# Around an Exposed Phenylalanine: A Case Study in Molecular Recognition

The most distinctive residue of this site is a phenylalanine offered to the binder from a surface otherwise rich in lysine and arginine. A partner must cover an aromatic ring while answering the positive charges around it. The target is the citrate lyase acyl carrier protein from Spirochaetota, and the binder is a 90-residue minibinder. All structures and outcomes here are computed judgements of interface quality; no experiment stands behind them.

Target sequence: MEFIKSEAGSLESSDCLVSVEPSENFILEIVSTVDKQFHELIINDIKSTIEKFKNQHGISELPLKVKIEDRGALSFALKARVMTALSRSIKR

Starting binder: MSVEEKLLEEVKKEFTEEDLKIVDLDEIQGFVAILVFDVEQKVGREPTLEDILNFADSIVSSFEGLMEKLSKQSKLIFKKVYKVLKKLVN

Modelled complex:
Amino acid sequence: MEFIKSEAGSLESSDCLVSVEPSENFILEIVSTVDKQFHELIINDIKSTIEKFKNQHGISELPLKVKIEDRGALSFALKARVMTALSRSIKR
Amino acid sequence: MSVEEKLLEEVKKEFTEEDLKIVDLDEIQGFVAILVFDVEQKVGREPTLEDILNFADSIVSSFEGLMEKLSKQSKLIFKKVYKVLKKLVN
């Protein structure tokens, strides 16, 4: 499966910008304006979303860099942006 | 046909050409996918449309104002999805 660069979301308040690009290895980069105590929850949300995407497409390895620039998105909204960016990254 | 696919197909019908200038189909698909996924995790099985509606009801009636914390795009999608769920479940 081939991947292309993609984005979803925005840097507006209560949103996040998710950027995806091809990479040799999986890389996760998170920049968030929320308190450190919520960072683990954000990481878990992203990881669960990625696992759903991998299972849905039968992918064992994800050769992508995923960057999330969070401006206080709700968990649901952040996961939706990640899923959209991942789906857009599939070369058609 | 999965519950996600059924819900997505019905939800797409609610978006006008004007709505689609604001929110594209990829964003709608991602939203619906996560909504169904979150409900699935909560109920521990493949969700029914009623399970999804109950979850959506909790967002609308939340004491913490969860609806107010959504972006304008997410609010548009959520409102369309909620309308569809109420029709399909009756």

The ring belongs to the target's Phe76. In the starting model, the binder's helix 3 supplied Phe31, Ile34 and Leu35 against it. Acidic binder residues faced the target's Lys52, Lys79, Arg81 and Arg88, while binder Leu66 and Lys69 met the target's Leu74. This design was the first baseline.

## Between Lys52 and Lys79

The first variant carried F37M + D38E. By the score it was neither superior nor inferior, and the baseline stood. Binder Phe37 had packed on the target's Ser48 and Lys52; Met37 kept only Lys52. Glu38 preserved Asp38's salt bridge with Lys79 and also touched Phe76. The retained negative charge probably helped keep the pair neutral.

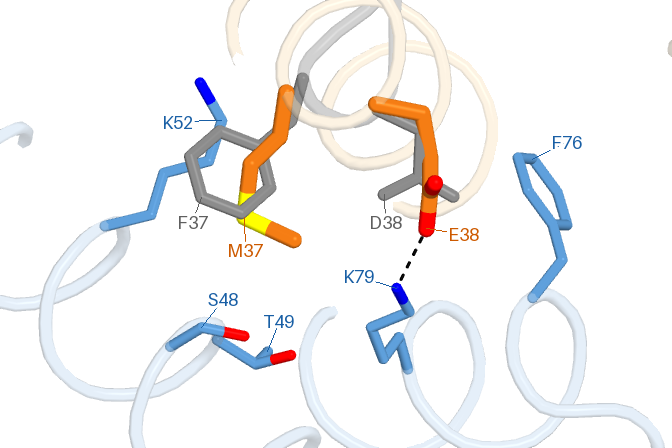
Close-up of F37M + D38E, with the old side chains gray, the new ones orange and the target's residues, including Lys52, Phe76 and Lys79, blue. Each close-up shows one of several predicted models, with close polar atoms joined by dashes; the text counts only contacts that most of the models share.

D24L + D38E came next and was far inferior by the score, so the baseline was kept. Binder Asp24, in a loop, had formed a salt bridge with the target's Arg88; Leu24 hardly met that residue. Glu38 again held Lys79. The loss of charge at position 24 is the likelier cause, since D38E had also appeared in the preceding, neutral pair.

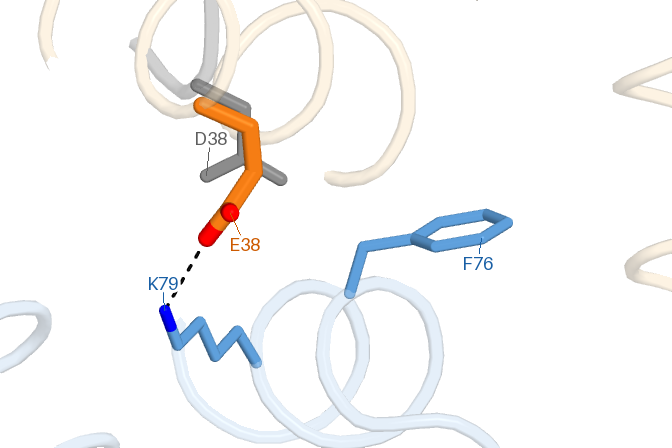
Close-up of D38E, with the target's Phe76 and Lys79 drawn.

With A33V + L66Y, the score was essentially level, and the baseline did not change. Val33, on helix 3, gained packing against the target's Met83, where Ala33 had made only slight contact. Tyr66 still packed on Leu74, as Leu66 had. Both replacements could plausibly serve these nonpolar neighbors.

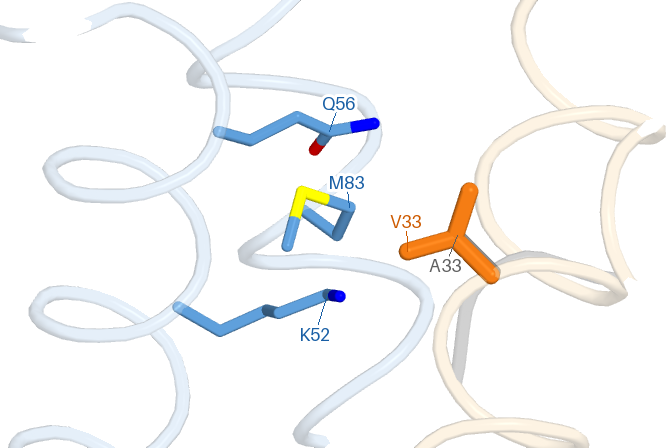
Close-up of A33V, with the target's Lys52, Gln56 and Met83 drawn.

D38S + S74D was superior by the score and became the new baseline. Ser38 gave up the salt bridge with Lys79 and made only light contact there and at Phe76. On helix 5, Ser74 had lacked a steady target contact, whereas Asp74 formed a salt bridge with Arg81. That new charge pairing may have outweighed the one lost, but the mutations were not separated.

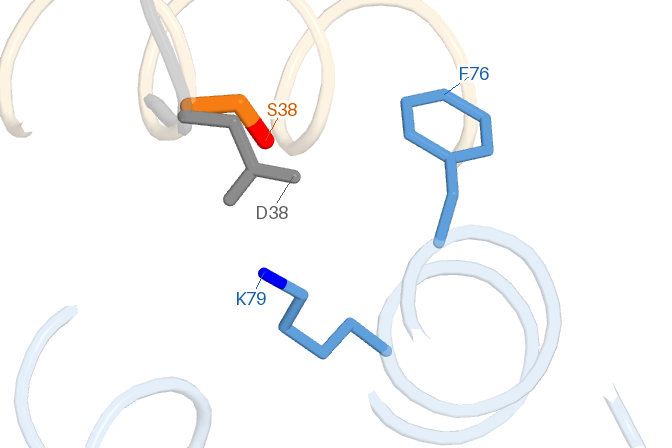
Close-up of D38S, with the target's Phe76 and Lys79 drawn.

Against this baseline, A33S + F37D was inferior by the score and was not carried forward. Ser33 touched its neighbors as lightly as Ala33 had. Asp37 still packed on the target's Lys52 but lost Phe37's contact with Ser48. The smaller side chain covered less surface, a possible reason for the decline.

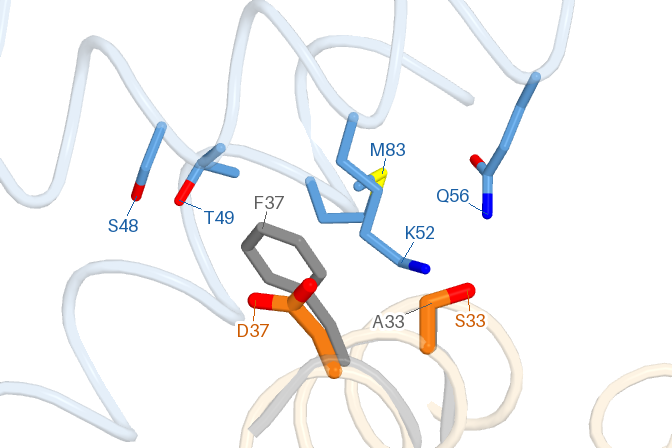
Close-up of A33S + F37D, with the target's Ser48, Thr49, Lys52, Gln56 and Met83 drawn.

## The Arg81 and Arg88 Edge

D26M + G30R was far inferior by the score, leaving the baseline in place. Binder Asp26 had paired with Arg88 and, through its backbone, hydrogen-bonded to Thr84. Gly30 had lain lightly against Ala80, Met83 and Thr84. The variant adopted a different pose, in which Met26 and Arg30 packed on the target's Phe38 and Leu41, and Arg30 paired with the target's Asp45. Lost charge at 26 and added bulk at 30 could each have contributed.

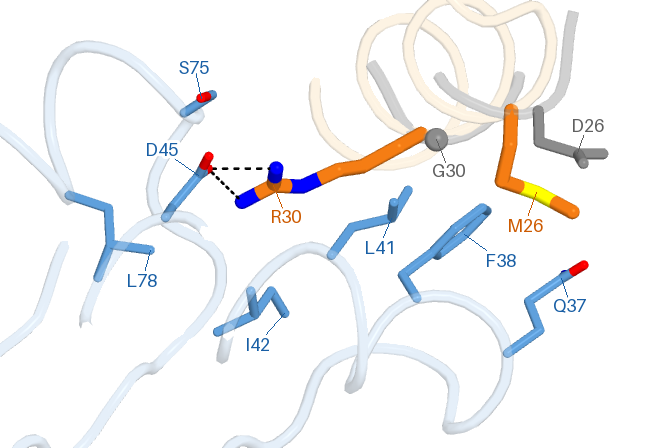
Close-up of D26M + G30R, with the old binder laid onto the new pose and the target's Phe38, Leu41, Ile42, Asp45 and Ser75 among the residues drawn.

The variant F37I + D74E was also far inferior by the score; the baseline remained. Ile37 had no steady target contact, in contrast to Phe37 on Ser48 and Lys52. Glu74 kept Asp74's salt bridge with Arg81 and added a hydrogen bond to Thr84. Yet the pose shifted, and binder Asp24 exchanged Arg88 for Arg92. Keeping the acid at 74 was not enough, though the contacts do not show which mutation caused the shift.

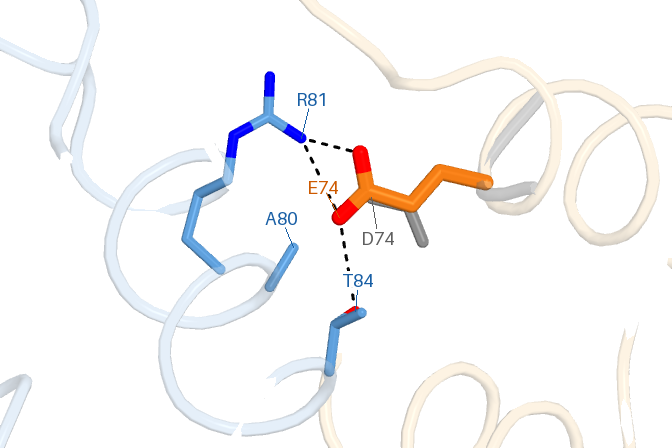
Close-up of D74E, with the old binder laid onto the new pose and the target's Ala80, Arg81 and Thr84 drawn.

## Across the Phe76 Surface

E4K + I34L proved far inferior by the score and left the baseline unchanged. Binder Glu4, on helix 1, had formed a salt bridge with Lys52 and a hydrogen bond to Gln56. Ile34 had packed across Phe76, Lys79, Ala80 and Met83. No reliable placement was predicted for the variant, so its new contacts cannot be read. Putting a lysine opposite Lys52 would be expected to introduce repulsion.

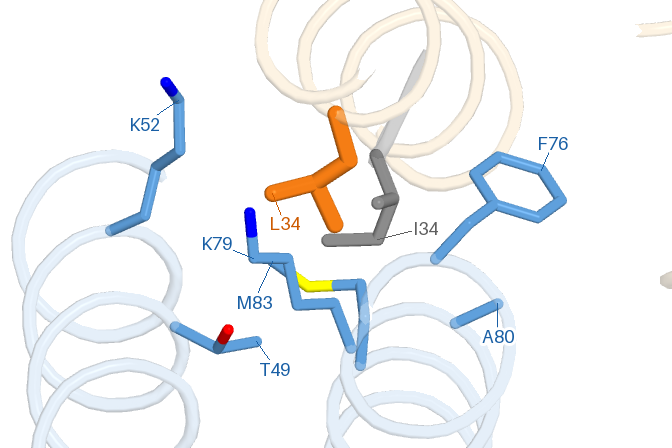
Close-up of I34L, with the target's Thr49, Lys52, Phe76, Lys79, Ala80 and Met83 drawn.

L35I + K69I was far inferior by the score as well, and the baseline was retained. Ile35 packed on Phe76 as Leu35 had, while Ile69 kept Lys69's contact with Leu74. Binder Leu66 even gained packing on Leu74. These contacts do not explain the result.

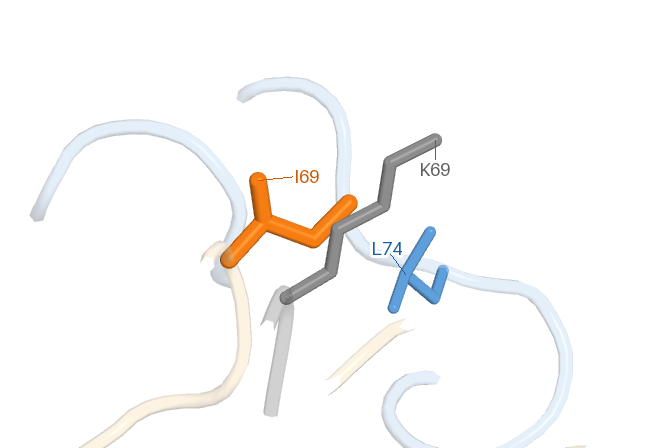
Close-up of K69I, with the target's Leu74 drawn.

A33S + I34G was superior by the score and replaced the baseline. Ser33 now packed on Met83, but Gly34 only grazed the surface that Ile34 had covered. Elsewhere, binder Phe37 gained Thr49, and Ser38 packed on Phe76 and hydrogen-bonded to Lys79. Less bulk at 34 may have allowed a better overall fit, although the pair does not reveal each mutation's share.

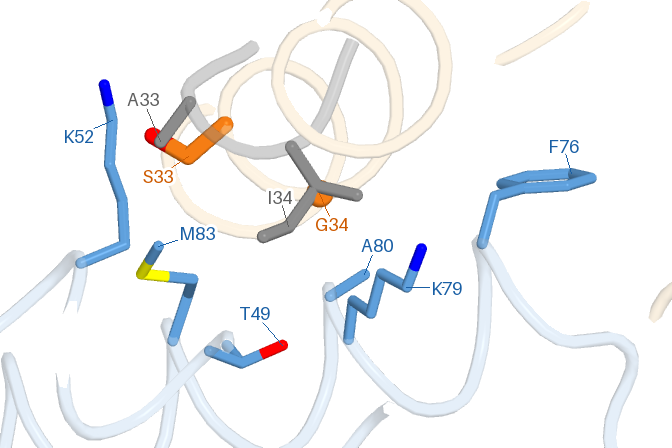
Close-up of A33S + I34G, with the target's Thr49, Lys52, Phe76, Lys79, Ala80 and Met83 drawn.

On the updated baseline, G30V + I59M was far inferior by the score and was set aside. Gly30 had sat close to Ala80, Met83 and Thr84, and Ile59, on helix 4, had packed on Phe76. The variant had no trustworthy predicted placement. Valine's added bulk at 30 may have been hard to accommodate, but I59M could also have contributed.

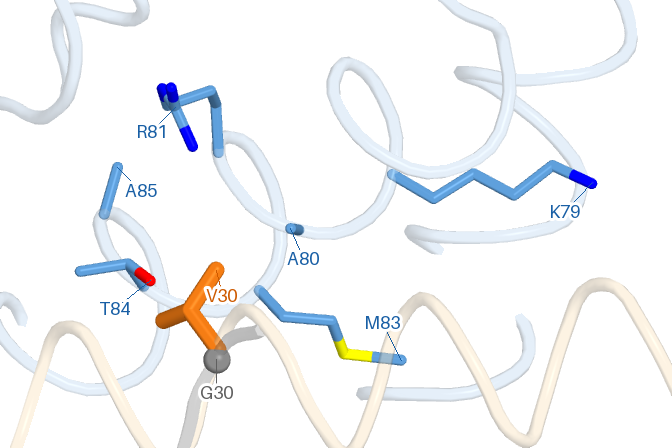
Close-up of G30V, laid onto the earlier design's pose, with the target's Ala80, Met83 and Thr84 among the residues drawn.

## The Polar Border of Helix 3

S38N + E40P was inferior by the score, so the baseline held. Asn38 kept the hydrogen bond to Lys79 and added one to the target's Ser75. Glu40 had paired with Lys52; Pro40 made no steady contact. Binder Glu4 took up a salt bridge with Lys52, but Asp26 lost its pairing with Arg88. Proline, which fits poorly within a helix, may have been the greater burden.

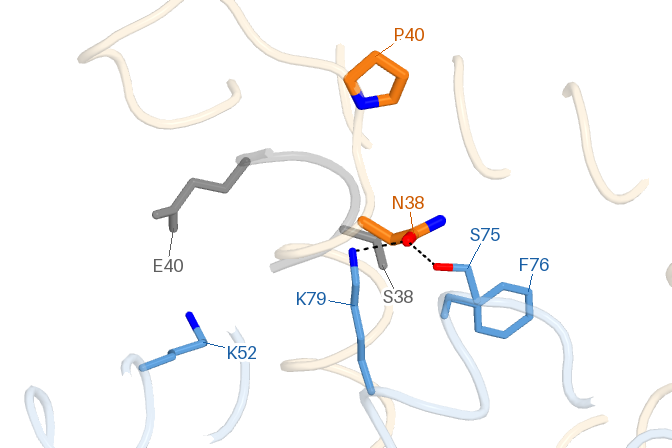
Close-up of S38N + E40P, with the target's Lys52, Ser75, Phe76 and Lys79 drawn.

For E27K + L35Q, the score was far inferior; the baseline stayed. Binder Glu27 had formed a salt bridge with Arg88, and Leu35 had lightly touched Phe76. The variant's placement was too uncertain to interpret. A lysine facing Arg88 would set like charges together, while glutamine would make position 35 more polar.

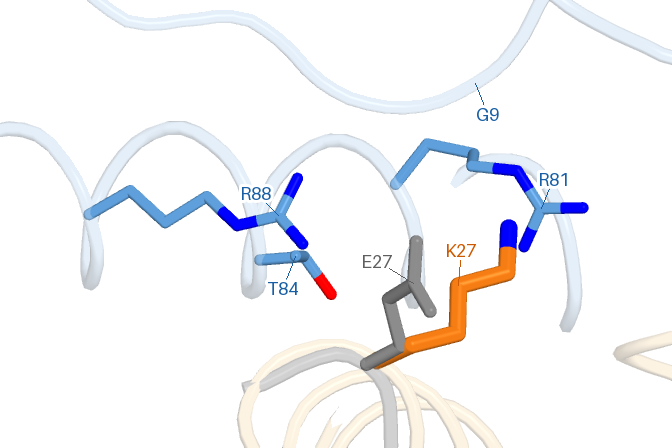
Close-up of E27K, laid onto the earlier design's pose, with the target's Gly9, Arg81, Thr84 and Arg88 drawn.

S38K + I59V scored on a par with the baseline, which was not replaced. Lys38 exchanged Ser38's hydrogen bond with Lys79 for one with Ser75, and still packed on Phe76. Val59 touched Phe76 more lightly than Ile59. Lysine's longer chain may have offset some of that lost cover.

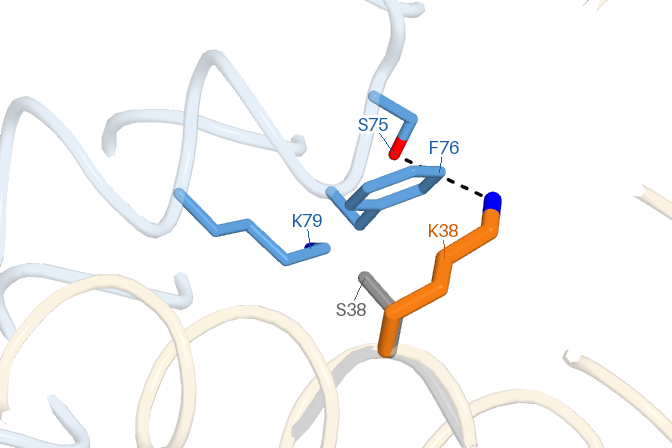
Close-up of S38K, with the target's Ser75, Phe76 and Lys79 drawn.

E40Q + I59N was inferior by the score, and the baseline stood. Gln40 lost Glu40's salt bridge with Lys52, although binder Glu4 formed one instead. Asn59 lost Ile59's packing on Phe76, and contacts from binder Ser38 and Phe55 to that ring disappeared too. A polar side chain at 59 probably suited the aromatic surface poorly.

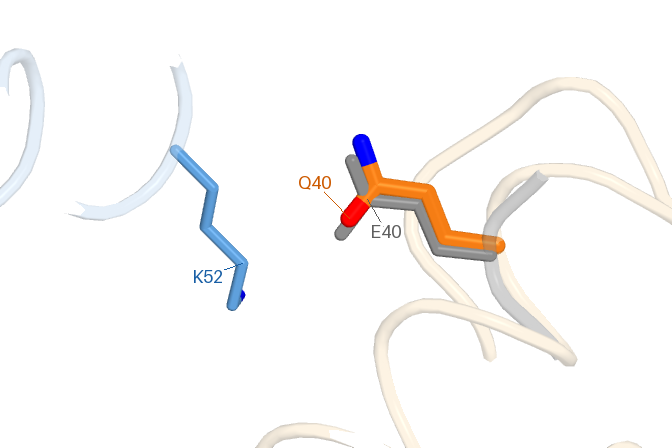
Close-up of E40Q, with the target's Lys52 drawn.

F37D + S38K brought no meaningful change by the score; the baseline was kept. Phe37 had packed on Ser48, Thr49, Lys52 and Lys79. Asp37 retained the two lysines and formed a salt bridge with Lys79, while Lys38 hydrogen-bonded to Ser75. The new charge pairing may have compensated for lost aromatic packing.

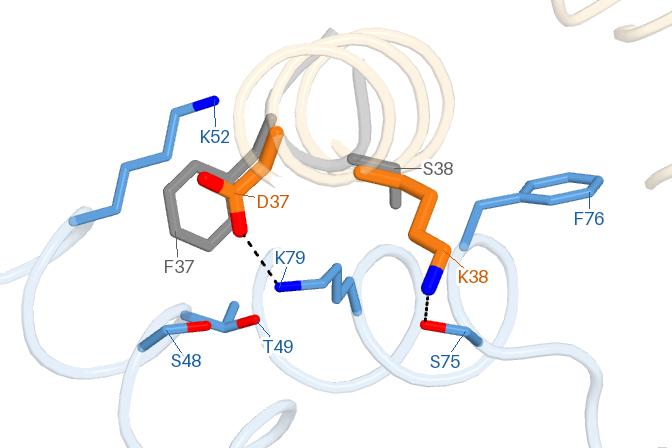
Close-up of F37D + S38K, with the target's Ser48, Thr49, Lys52, Ser75, Phe76 and Lys79 drawn.

F37D + D74S likewise matched the baseline by the score and did not displace it. Asp37 again paired with Lys79 and hydrogen-bonded to Ser48. Ser74 lost Asp74's salt bridge with Arg81, leaving only a light touch. The gain at 37 may have balanced the loss at 74.

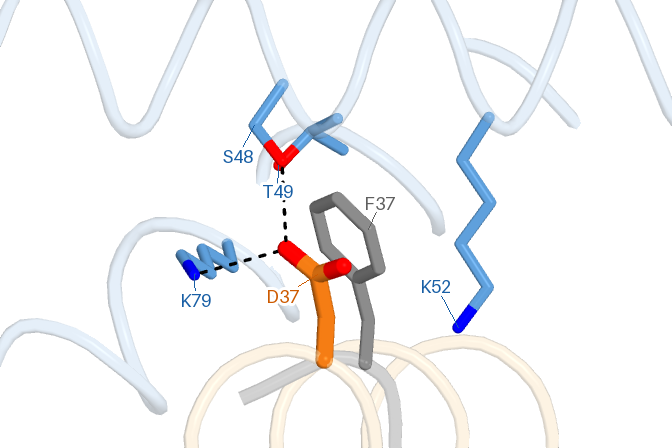
Close-up of F37D, with the target's Ser48, Thr49, Lys52 and Lys79 drawn.

## The Assembled Interface

The overall best was the design carrying A33S, I34G, D38S and S74D, far superior to the starting design by the score.

Best design: MSVEEKLLEEVKKEFTEEDLKIVDLDEIQGFVSGLVFSVEQKVGREPTLEDILNFADSIVSSFEGLMEKLSKQDKLIFKKVYKVLKKLVN

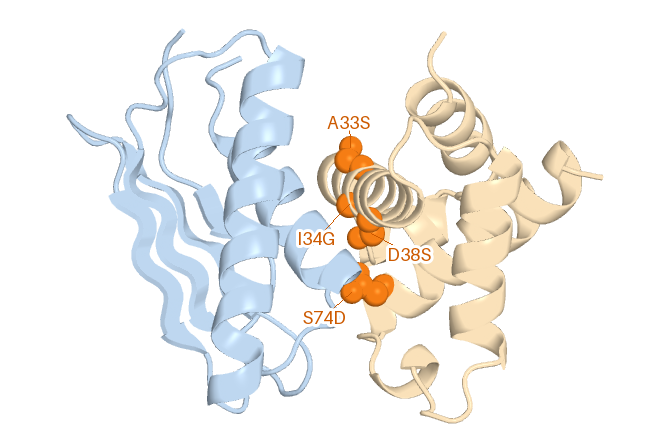
The whole complex, with the target pale blue, the binder pale orange and the side chains changed from the start, A33S, I34G, D38S and S74D, shown as orange spheres around a site that includes Phe76.

## What This Target Wants from a Binder

The predictions favor nonpolar cover for Phe76, supplied in the best design by binder Phe31, Phe55, Ile59 and Leu70. At 59, valine was tolerated in one pair, while asparagine appeared in an inferior one. Position 35 deserves caution: both pairs that altered its leucine fared badly, though neither isolated it.

Acidic side chains suit the Arg88 edge at positions 24, 26 and 27. Pairs that removed or reversed those charges were far inferior, but each included another mutation. Acid at 74 can meet Arg81 and belonged to a superior pair, yet serine there was tolerated alongside F37D. Near Lys52, Glu4 and Glu40 can each supply negative charge.

Helix 3 also needs room. Glycine at 34 belonged to a superior pair, and both pairs that enlarged Gly30 were far inferior. Position 38 is permissive, while 37 depends on its surroundings: phenylalanine serves in the best design, and aspartate matched it twice there. The predictions advise against positive charge facing Arg88 or Lys52, bulk at 30, and proline at 40, with the doubt that paired mutations leave.